Antibody substitutions on a Bacteroidota carrier domain-containing protein

The target is a carrier domain-containing protein from Bacteroidota.

Target sequence: MEEQKVIELIAEALEVGIETIASETLLDDLEEYDSMGKLSIIVILDEEYDKSLSGEEMASFKTVSDIISFALK

Starting antibody variable domains, each chain numbered sequentially from its own first residue: VH: QVQLVQSGAEMKKPGSSVKVSCKASGGKLDLRIIDWVRQAPGQGLEWMGGILVFFDEAKYAEKFQGRLTITADRATNTAYMELSSLRFEDTAIYYCARKKMVTISSSFYAYWGQGTLVTVSS VL: DIVMTQSPLSLPVTPGEPASISCRSNQSLLNKQRRTQLNWYLQRPGQSPQVLIYFVSNRYPGVPDRFSGSGSGTDFTLKISRVEAEDVGVYYCMQNLQGTATFGPGTKVDIK

Backbone model:
């Protein structure tokens, strides 16, 4: 439930179909995960989950699951 | 409450440069996307360029390419524009504006600085 | 290049009466996700611009409900149901499709 909500927010922010992403999806496989895409994820984590993301933390993300874990921790 | 506070008015000679600052204050507002927009006396609004502050990636309107530089300093939460080779027609009020992102491709200017008058005269 | 026009360029109004401002673009402002990138700003005398309406019809928080936006594709309208003295200023439509911004020439609203 909570994980699926994060996935839905990511899909909406990146403007991709929900069917194209899952928790195991590699972020580097998403063309939309460029500077603008990364900024949209920063906005979600800040505004929806009250989590501030550092550059080191952003660089450590490999999969969608990494974003989910950060949002829900 | 969030504010964008710009540096003060400038009097410049033709051929010189001007640097205008835009600092976010009054809250925990990170500069995310800062655009610069100017307004010549009696004229409308003209977009000049902007910067993705987190990534230090700037974009410029073709008209200003080559003489406009936009930078930012995340440590001080401040963005800058520098316009070189000033001409009389560069006399304008220069505004910074912060985009509110709704999605990767959807945004609008939610916050505006108070404006900085730059007068170019001999 | 996207060109934005507005009509009228000058709009004298009587307080308490409705006002309507038209904005037109030379090409569609729909992005690939079918969201229209058209916004309205008000610049009161001596002030910075402020957002009124974003994405055609959404009022920004704090904007009175007498302001409404509508339209689609290339044709857009801002309406003020009952003009008040504080509504004096210049109204700009703006597009930012693909991350670059173009403003309309502005509509100056004045009390007649």
């Amino acid at each position: 439930m909570e994980e699926q909500k994060v996935i839905e927010l990511i899909a909406e922010a990146l403007e991709v179909g929900i069917e194209t992403i899952a928790s195991e999806t590699l972020l580097d496989d998403l063309e939309e995960y460029d500077s603008m895409g990364k900024l949209s994820i920063i906005v979600i984590l800040d505004e929806e989950y009250d989590k501030s993301l550092s550059g080191e933390e952003m660089a450590s993300f490999k999969t969608v699951s990494d974003i989910i874990s950060f949002a829900l921790k | 409450q969030v504010q964008l506070v710009q540096s003060g008015a400038e009097m410049k000679k033709p051929g010189s440069s001007v640097k205008v600052s835009c600092k976010a204050s009054g809250g925990k507002l990170d500069l995310r996307i800062i655009d610069w927009v100017r307004q010549a006396p009696g004229q409308g609004l003209e977009w000049m360029g902007g910067i993705l502050v987190f990534f230090d990636e700037a974009k410029y309107a073709e008209k200003f390419q080559g003489r406009l530089t936009i930078t930012a300093d995340r440590a001080t939460n401040t963005a800058y524009m520098e316009l070189s080779s000033l001409r009389f027609e560069d006399t304008a009020i220069y505004y910074c504006a912060r985009k509110k992102m709704v999605t990767i491709s959807s945004s609008f200017y939610a916050y505006w600085g108070q404006g900085t008058l730059v007068t170019v005269s001999s | 290049d996207i060109v934005m026009t507005q009509s009228p360029l000058s709009l004298p109004v009587t307080p308490g009466e409705p006002a309507s401002i038209s904005c037109r673009s030379n090409q569609s402002l729909l992005n690939k996700q079918r969201r229209t990138q058209l916004n309205w700003y008000l610049q009161r005398p001596g002030q910075s611009p402020q957002v009124l309406i974003y994405f055609v019809s959404n009022r920004y928080p704090g904007v009175p409900d007498r302001f409404s936006g509508s339209g689609s594709g290339t044709d857009f309208t801002l309406k003020i149901s009952r003009v008040e003295a504080e509504d004096v200023g210049v109204y700009y439509c703006m597009q930012n499709l693909q991350g670059t911004a173009t403003f309309g020439p502005g509509t100056k609203v004045d009390i007649k």

Every structure and ranking described here was computed by a structure prediction model, and none has been tested in the laboratory.

1. The first mutant carried heavy-chain S105K, in the CDR-H3 loop. In the starting antibody, the first incumbent, S105 hydrogen-bonded to the target's E15. The mutant ranked worse, so the incumbent stayed. K105 made only slight contact with target E15 and M36, and the neighboring heavy-chain I104 lost its backbone-to-backbone hydrogen bond with target A13. Opposite charges alone did not secure a salt bridge with E15; the longer side chain probably fitted less well than the small, polar serine.

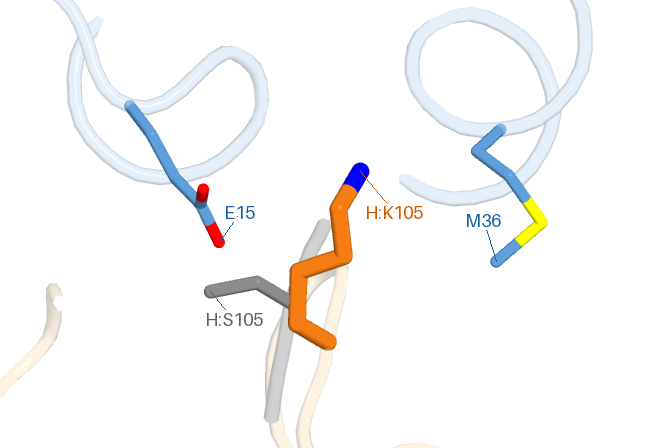
Heavy-chain S105K near target E15 and M36, with the old side chain in gray, the new one in orange and the target's residues in blue. Throughout, dashed lines are the polar contacts of just the one model drawn; the text follows the consensus of the predictions, so the two can differ.

2. Heavy-chain L52E replaced a leucine in CDR-H2 that packed against target S35 and M36. This mutant was far inferior by the score, and L52 was retained. The model could not place the glutamate side chain with confidence. A likely reason is that a negative charge is poorly suited to a spot where leucine had rested on the nonpolar side chain of M36.

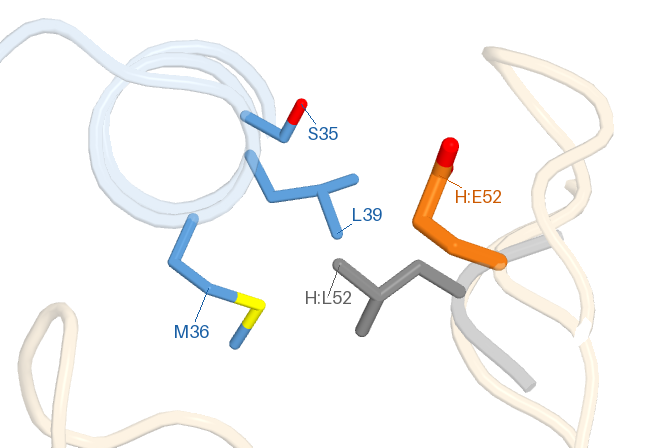
Heavy-chain L52E, shown with target S35, M36 and L39.

3. Heavy-chain R32N altered CDR-H1, where R32 packed against target V43 and formed salt bridges with target D46 and E47. The score barely moved, and the incumbent remained in place. N32 held no steady contact with the target. Asparagine is shorter and uncharged, which accounts for the missing salt bridges, but the contacts do not explain why losing them carried no clear predicted penalty.

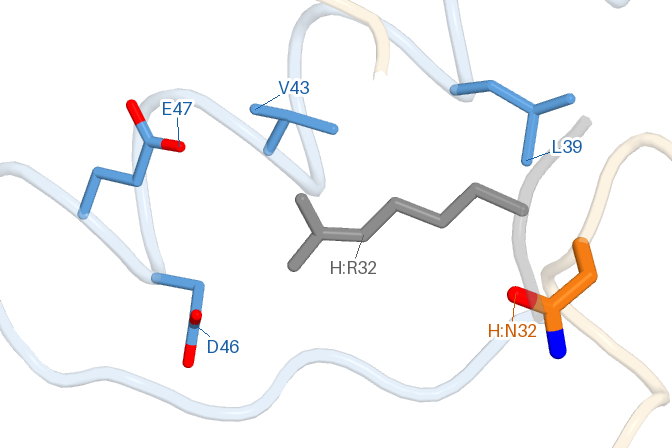
Heavy-chain R32N, shown with target L39, V43, D46 and E47.

4. Heavy-chain I104R changed a CDR-H3 residue that packed against target L14, E15, M36 and G37 while its backbone hydrogen-bonded to the backbone of A13. The mutant ranked better and became the new incumbent. R104 kept the backbone bond and the packing on L14, E15 and M36. Its side chain also reached the backbone of E32 and formed a salt bridge with D34, although heavy-chain R32 lost its salt bridge with D46. The predicted gain probably reflects a positive charge placed among acidic target residues.

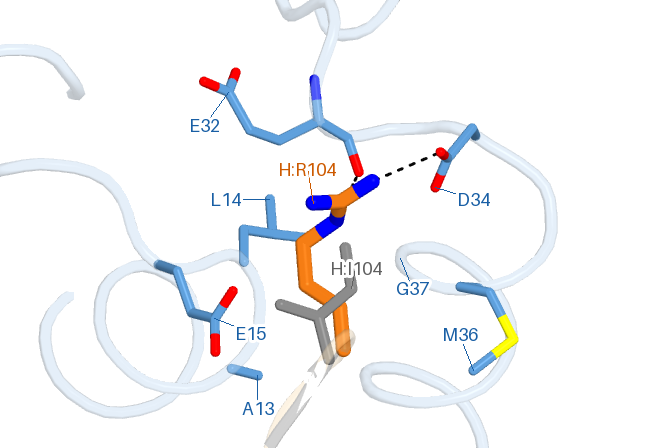
Heavy-chain I104R, shown with target A13, L14, E15, E32, D34, M36 and G37.

5. With R104 now in place, heavy-chain L31R replaced a CDR-H1 leucine that packed against target I42 and D46. It was neither a better nor a poorer predicted binder to any clear degree, and L31 was kept. R31 still packed on I42, and its side chain hydrogen-bonded to the backbone of L53, but contact with D46 was lost, as was a hydrogen bond from heavy-chain K28 to target S52. These gains and losses may have offset each other.

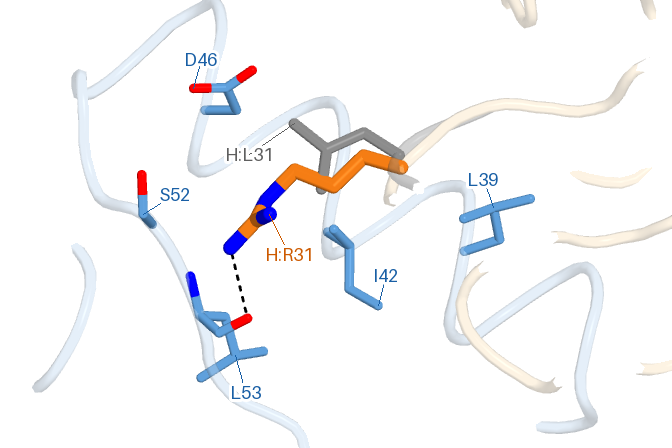
Heavy-chain L31R, shown with target L39, I42, D46, S52 and L53.

6. Heavy-chain L52I returned to the CDR-H2 position that packed on target S35 and M36. The mutant ranked level with the incumbent, which was left unchanged. I52 still packed on M36, though no longer on S35. Isoleucine is as nonpolar as leucine and of similar size, which probably explains why it was tolerated where glutamate was not.

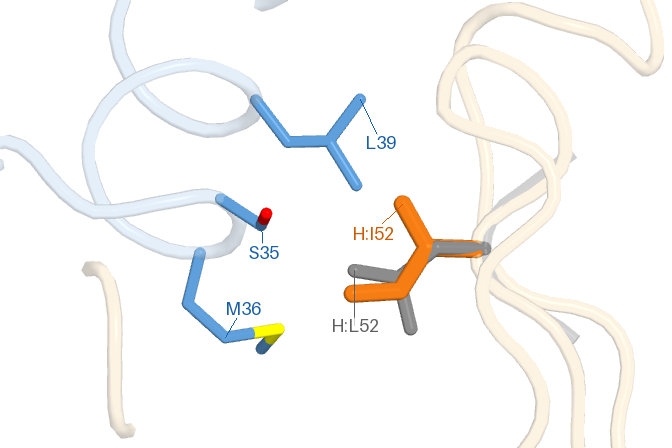
Heavy-chain L52I, shown with target S35, M36 and L39.

7. Heavy-chain M101W enlarged a CDR-H3 side chain that packed on target L39 and S40. No meaningful change in score followed, and M101 stayed. W101 itself had no steady contact with the target. Heavy-chain F54 and V102 picked up contacts with L39, and V102 also met M36, while K28, L31 and I33 each lost a contact. The large aromatic ring seems to have been displaced from the surface, with neighboring residues making up for it.

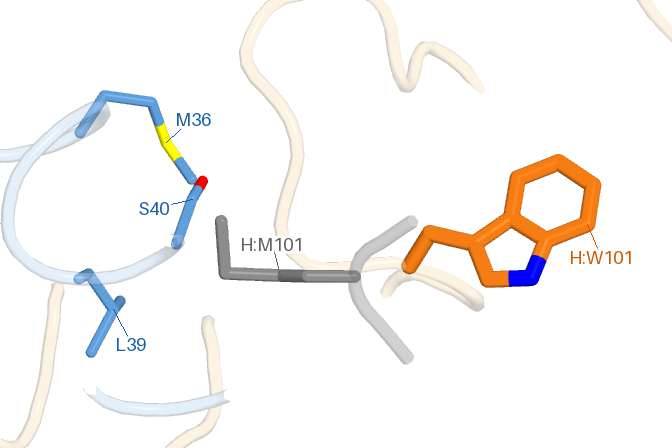
Heavy-chain M101W, shown with target M36, L39 and S40.

8. Heavy-chain L52W put a large aromatic side chain at the CDR-H2 position where leucine packed on target S35 and M36. The result was a far poorer predicted binder, and L52 was kept. W52 did pack on M36 and L39, but heavy-chain E57 lost its hydrogen bond to S35, and the salt bridge from heavy-chain R32 moved from E47 to D46. Tryptophan is nonpolar enough for this site, so its bulk is the likelier problem.

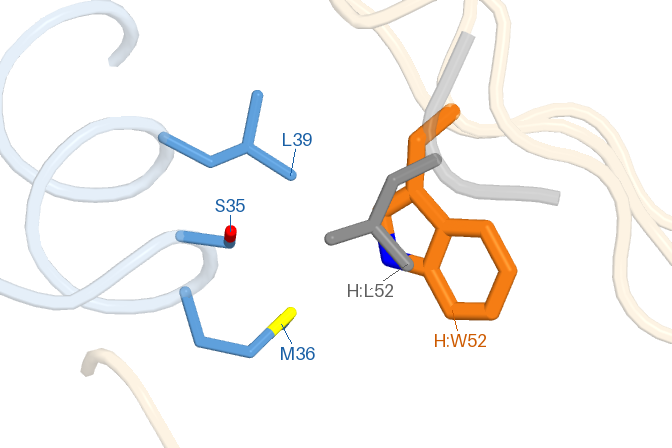
Heavy-chain L52W, shown with target S35, M36 and L39.

9. Heavy-chain R104G removed the CDR-H3 arginine side chain that packed on target L14, E15, E32 and M36, bonded to the backbone of E32 and formed the salt bridge with D34. The predicted loss was large, and R104 was retained. The backbone bond to A13 also disappeared; G104 instead used its backbone to hydrogen-bond to S40, and heavy-chain T103 lost its hydrogen bond to E15. Glycine offers neither charge nor side-chain packing, and its flexibility may have let the loop shift.

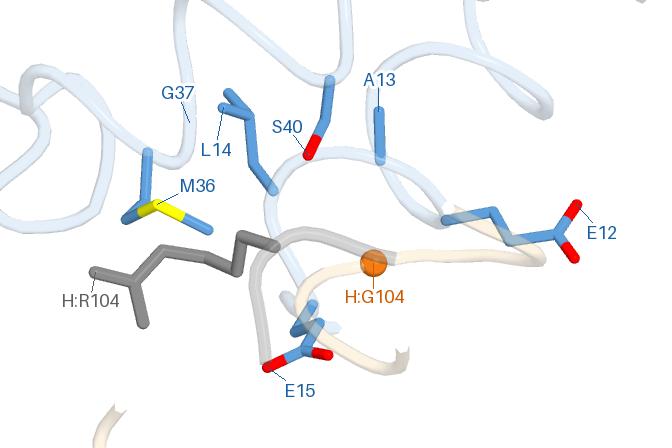
Heavy-chain R104G, shown with target E12, A13, L14, E15, M36, G37 and S40.

10. Heavy-chain I33L exchanged one nonpolar CDR-H1 residue for another, at a position packed against target M36 and L39. The two versions were nearly indistinguishable by the score, and the incumbent kept I33. L33 packed on the same pair of target residues. The likely reason is simply that the two side chains are alike in size and polarity.

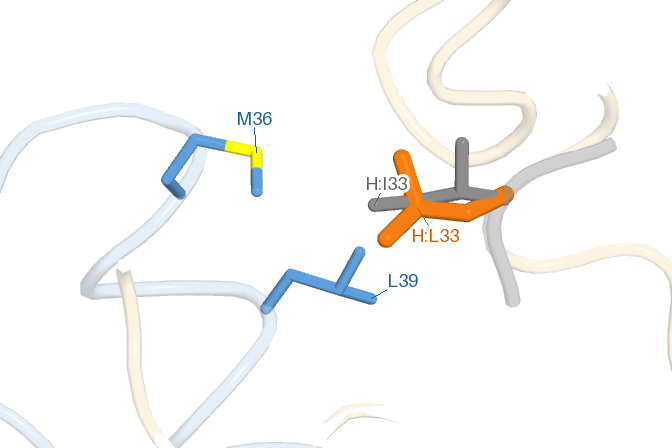
Heavy-chain I33L, shown with target M36 and L39.

11. Heavy-chain S105Y put an aromatic residue at the CDR-H3 position where serine hydrogen-bonded to target E15. The mutant was inferior by the score, so S105 remained. Y105 packed on E15 without keeping the hydrogen bond, though neighboring heavy-chain S106 gained one to the same residue. As with lysine here, a much larger side chain probably fitted less well than serine.

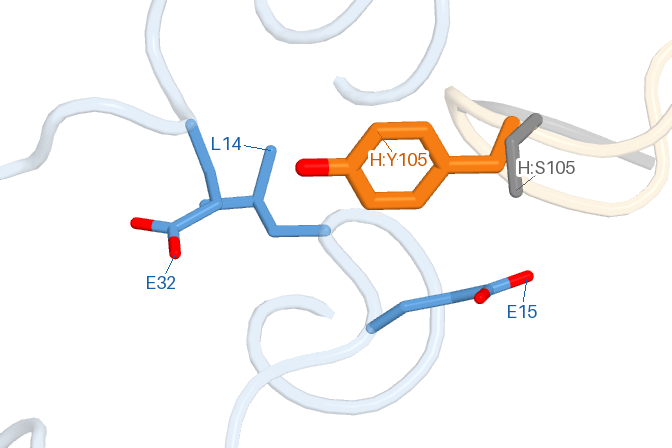
Heavy-chain S105Y, shown with target L14, E15 and E32.

12. Light-chain Q33E introduced a negative charge in CDR-L1, where Q33 packed on target E15. The ranking was essentially unchanged, and Q33 was kept. E33 still packed on E15, while heavy-chain L31 lost its contact with I42. Two like charges so close together might be expected to repel, yet no clear predicted penalty appeared, and the contacts do not say why.

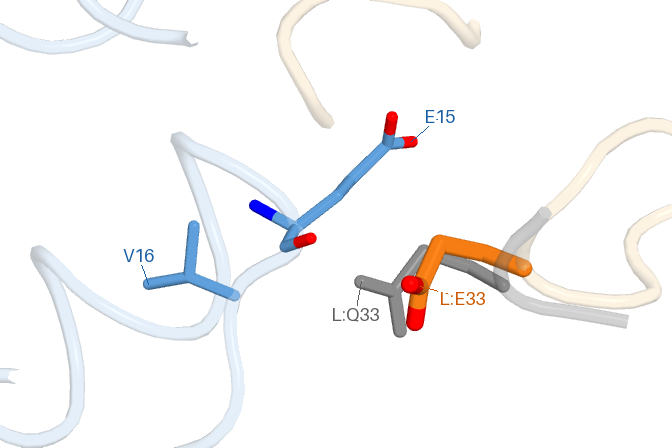
Light-chain Q33E, shown with target E15 and V16.

13. Heavy-chain L31I changed the CDR-H1 leucine that packed on target I42 and D46. This mutant was superior by the score and replaced the incumbent. I31 kept both contacts and added V43, and heavy-chain L52 also came to pack on L39, although K28 lost its hydrogen bond to S52. The difference between leucine and isoleucine is one of shape, so the branched side chain may simply fit this nonpolar patch better.

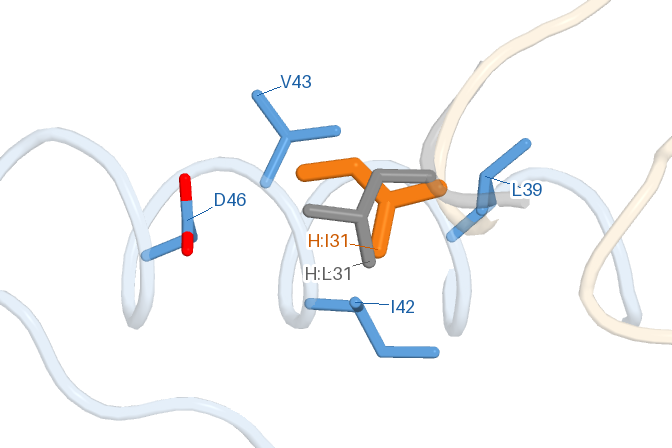
Heavy-chain L31I, shown with target L39, I42, V43 and D46.

14. Light-chain Q33L was made in the incumbent carrying both R104 and I31. There, Q33 packed on target E15, and its side chain hydrogen-bonded to the backbone of the same residue. The mutant ranked about the same, and Q33 stayed. L33 kept the packing but, having no polar group, could not make the hydrogen bond. That bond appears to contribute little to the predicted ranking.

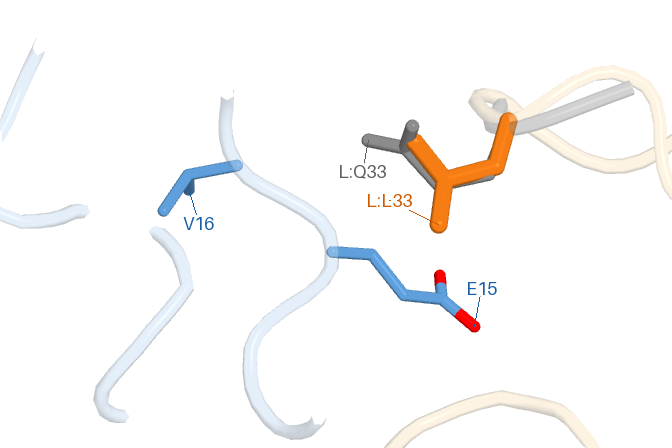
Light-chain Q33L, shown with target E15 and V16.

15. Heavy-chain I33G stripped away the CDR-H1 side chain that packed on target M36 and L39. The mutant ranked far worse, and I33 was retained. G33 had no steady contact with the target. Heavy-chain I31 lost V43 and L52 lost S35, and new contacts from K28 and R32 did not compensate. The probable cause is the loss of a nonpolar side chain that leucine had been able to replace.

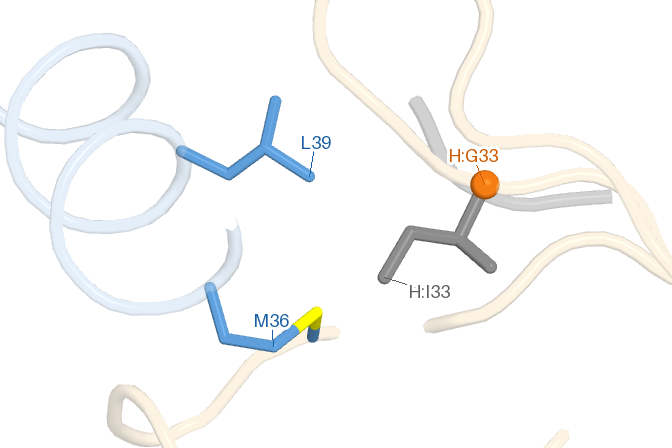
Heavy-chain I33G, shown with target M36 and L39.

16. Light-chain Q33R placed a positive charge in CDR-L1, where Q33 packed on target E15 and hydrogen-bonded to its backbone. No clear predicted gain or loss resulted, and the incumbent stood. R33 preserved both interactions and also packed on V16. No salt bridge with E15 formed, which may be why the added charge brought no benefit.

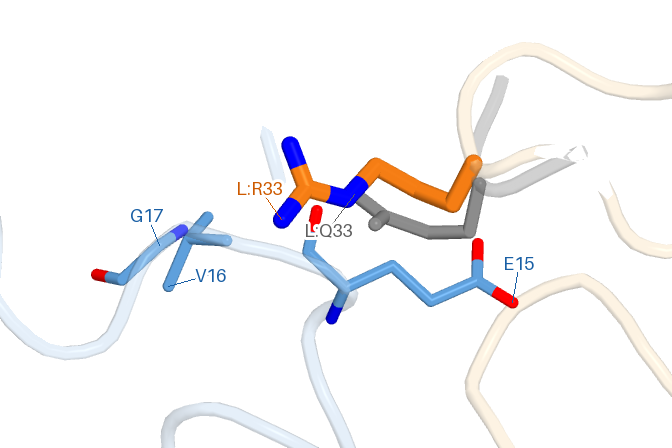
Light-chain Q33R, shown with target E15, V16 and G17.

17. Heavy-chain V102I slightly enlarged a CDR-H3 residue that had no steady contact with the target. The score was effectively flat, and V102 was kept. I102 made no steady contact either, so a small change between similar nonpolar residues probably had little to act on.

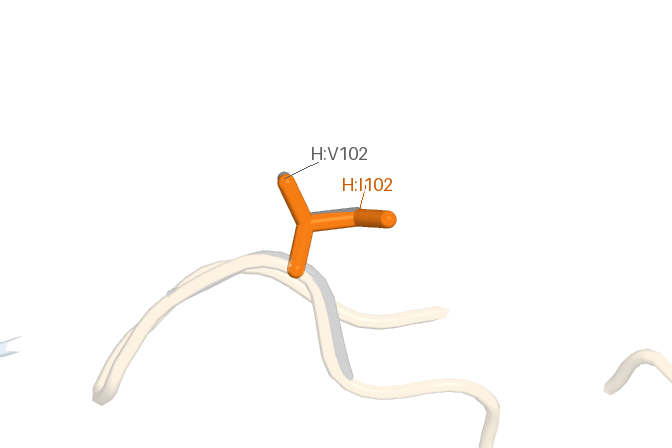
Heavy-chain V102I, with no target residue close enough to be drawn.

18. Heavy-chain S106A removed a hydroxyl group from a CDR-H3 residue that only grazed target E15. The mutant proved equivalent by the score, and the incumbent was unchanged. A106 touched E15 just as lightly, while heavy-chain M101 gained packing on M36. The serine hydroxyl had made no hydrogen bond in the incumbent, so little was lost with it.

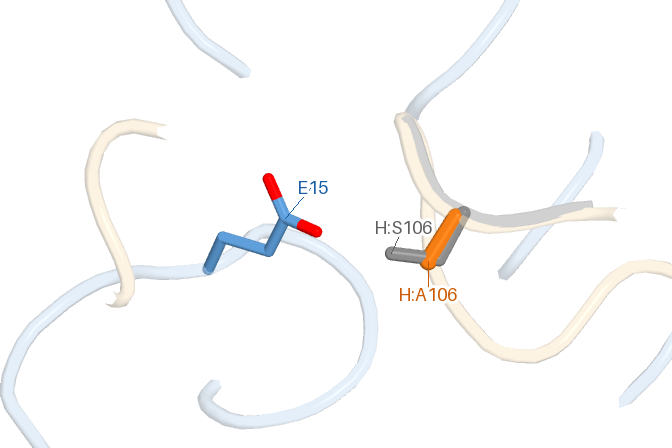
Heavy-chain S106A, shown with target E15.

The overall best design carries heavy-chain I104R and L31I, and it ranked far better than the starting antibody. Its interface was predicted with confidence.

Final antibody variable domains: VH: QVQLVQSGAEMKKPGSSVKVSCKASGGKLDIRIIDWVRQAPGQGLEWMGGILVFFDEAKYAEKFQGRLTITADRATNTAYMELSSLRFEDTAIYYCARKKMVTRSSSFYAYWGQGTLVTVSS VL: DIVMTQSPLSLPVTPGEPASISCRSNQSLLNKQRRTQLNWYLQRPGQSPQVLIYFVSNRYPGVPDRFSGSGSGTDFTLKISRVEAEDVGVYYCMQNLQGTATFGPGTKVDIK

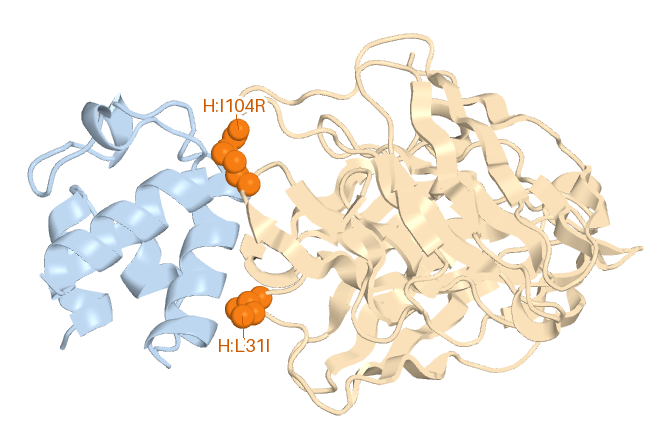
The whole final complex, with the target in pale blue, the binder in pale orange and the side chains that differ from the start as orange spheres.

What this target wants from a binder, as far as the predictions show, is a nonpolar heavy-chain center with a positive charge beside it. Heavy-chain position 104 favors arginine, which can reach target D34 and the backbone of E32; isoleucine ranked lower, and glycine fell far behind arginine. Position 33 needs a nonpolar side chain against M36 and L39: isoleucine and leucine served equally, while glycine did badly. Position 52 accepts leucine or isoleucine, but neither a charged glutamate nor a bulky tryptophan. Position 31 favors isoleucine beside I42 and V43, over both leucine and arginine.

At position 105, the predictions favor small, polar serine near E15 and disfavor lysine and tyrosine. Elsewhere there is more freedom. Light-chain position 33 tolerated acidic, nonpolar and basic replacements, and the single changes tried at heavy-chain 101, 102 and 106 made little difference. So did R32N, though it was tried only before R104 was present. Heavy-chain F54, F55, E57 and T103 also touch the target in the final model, but they were never varied, so their importance is suggested only by their contacts. The things to avoid are charge or excess bulk at position 52, large side chains at 105, and glycine at 33 or 104.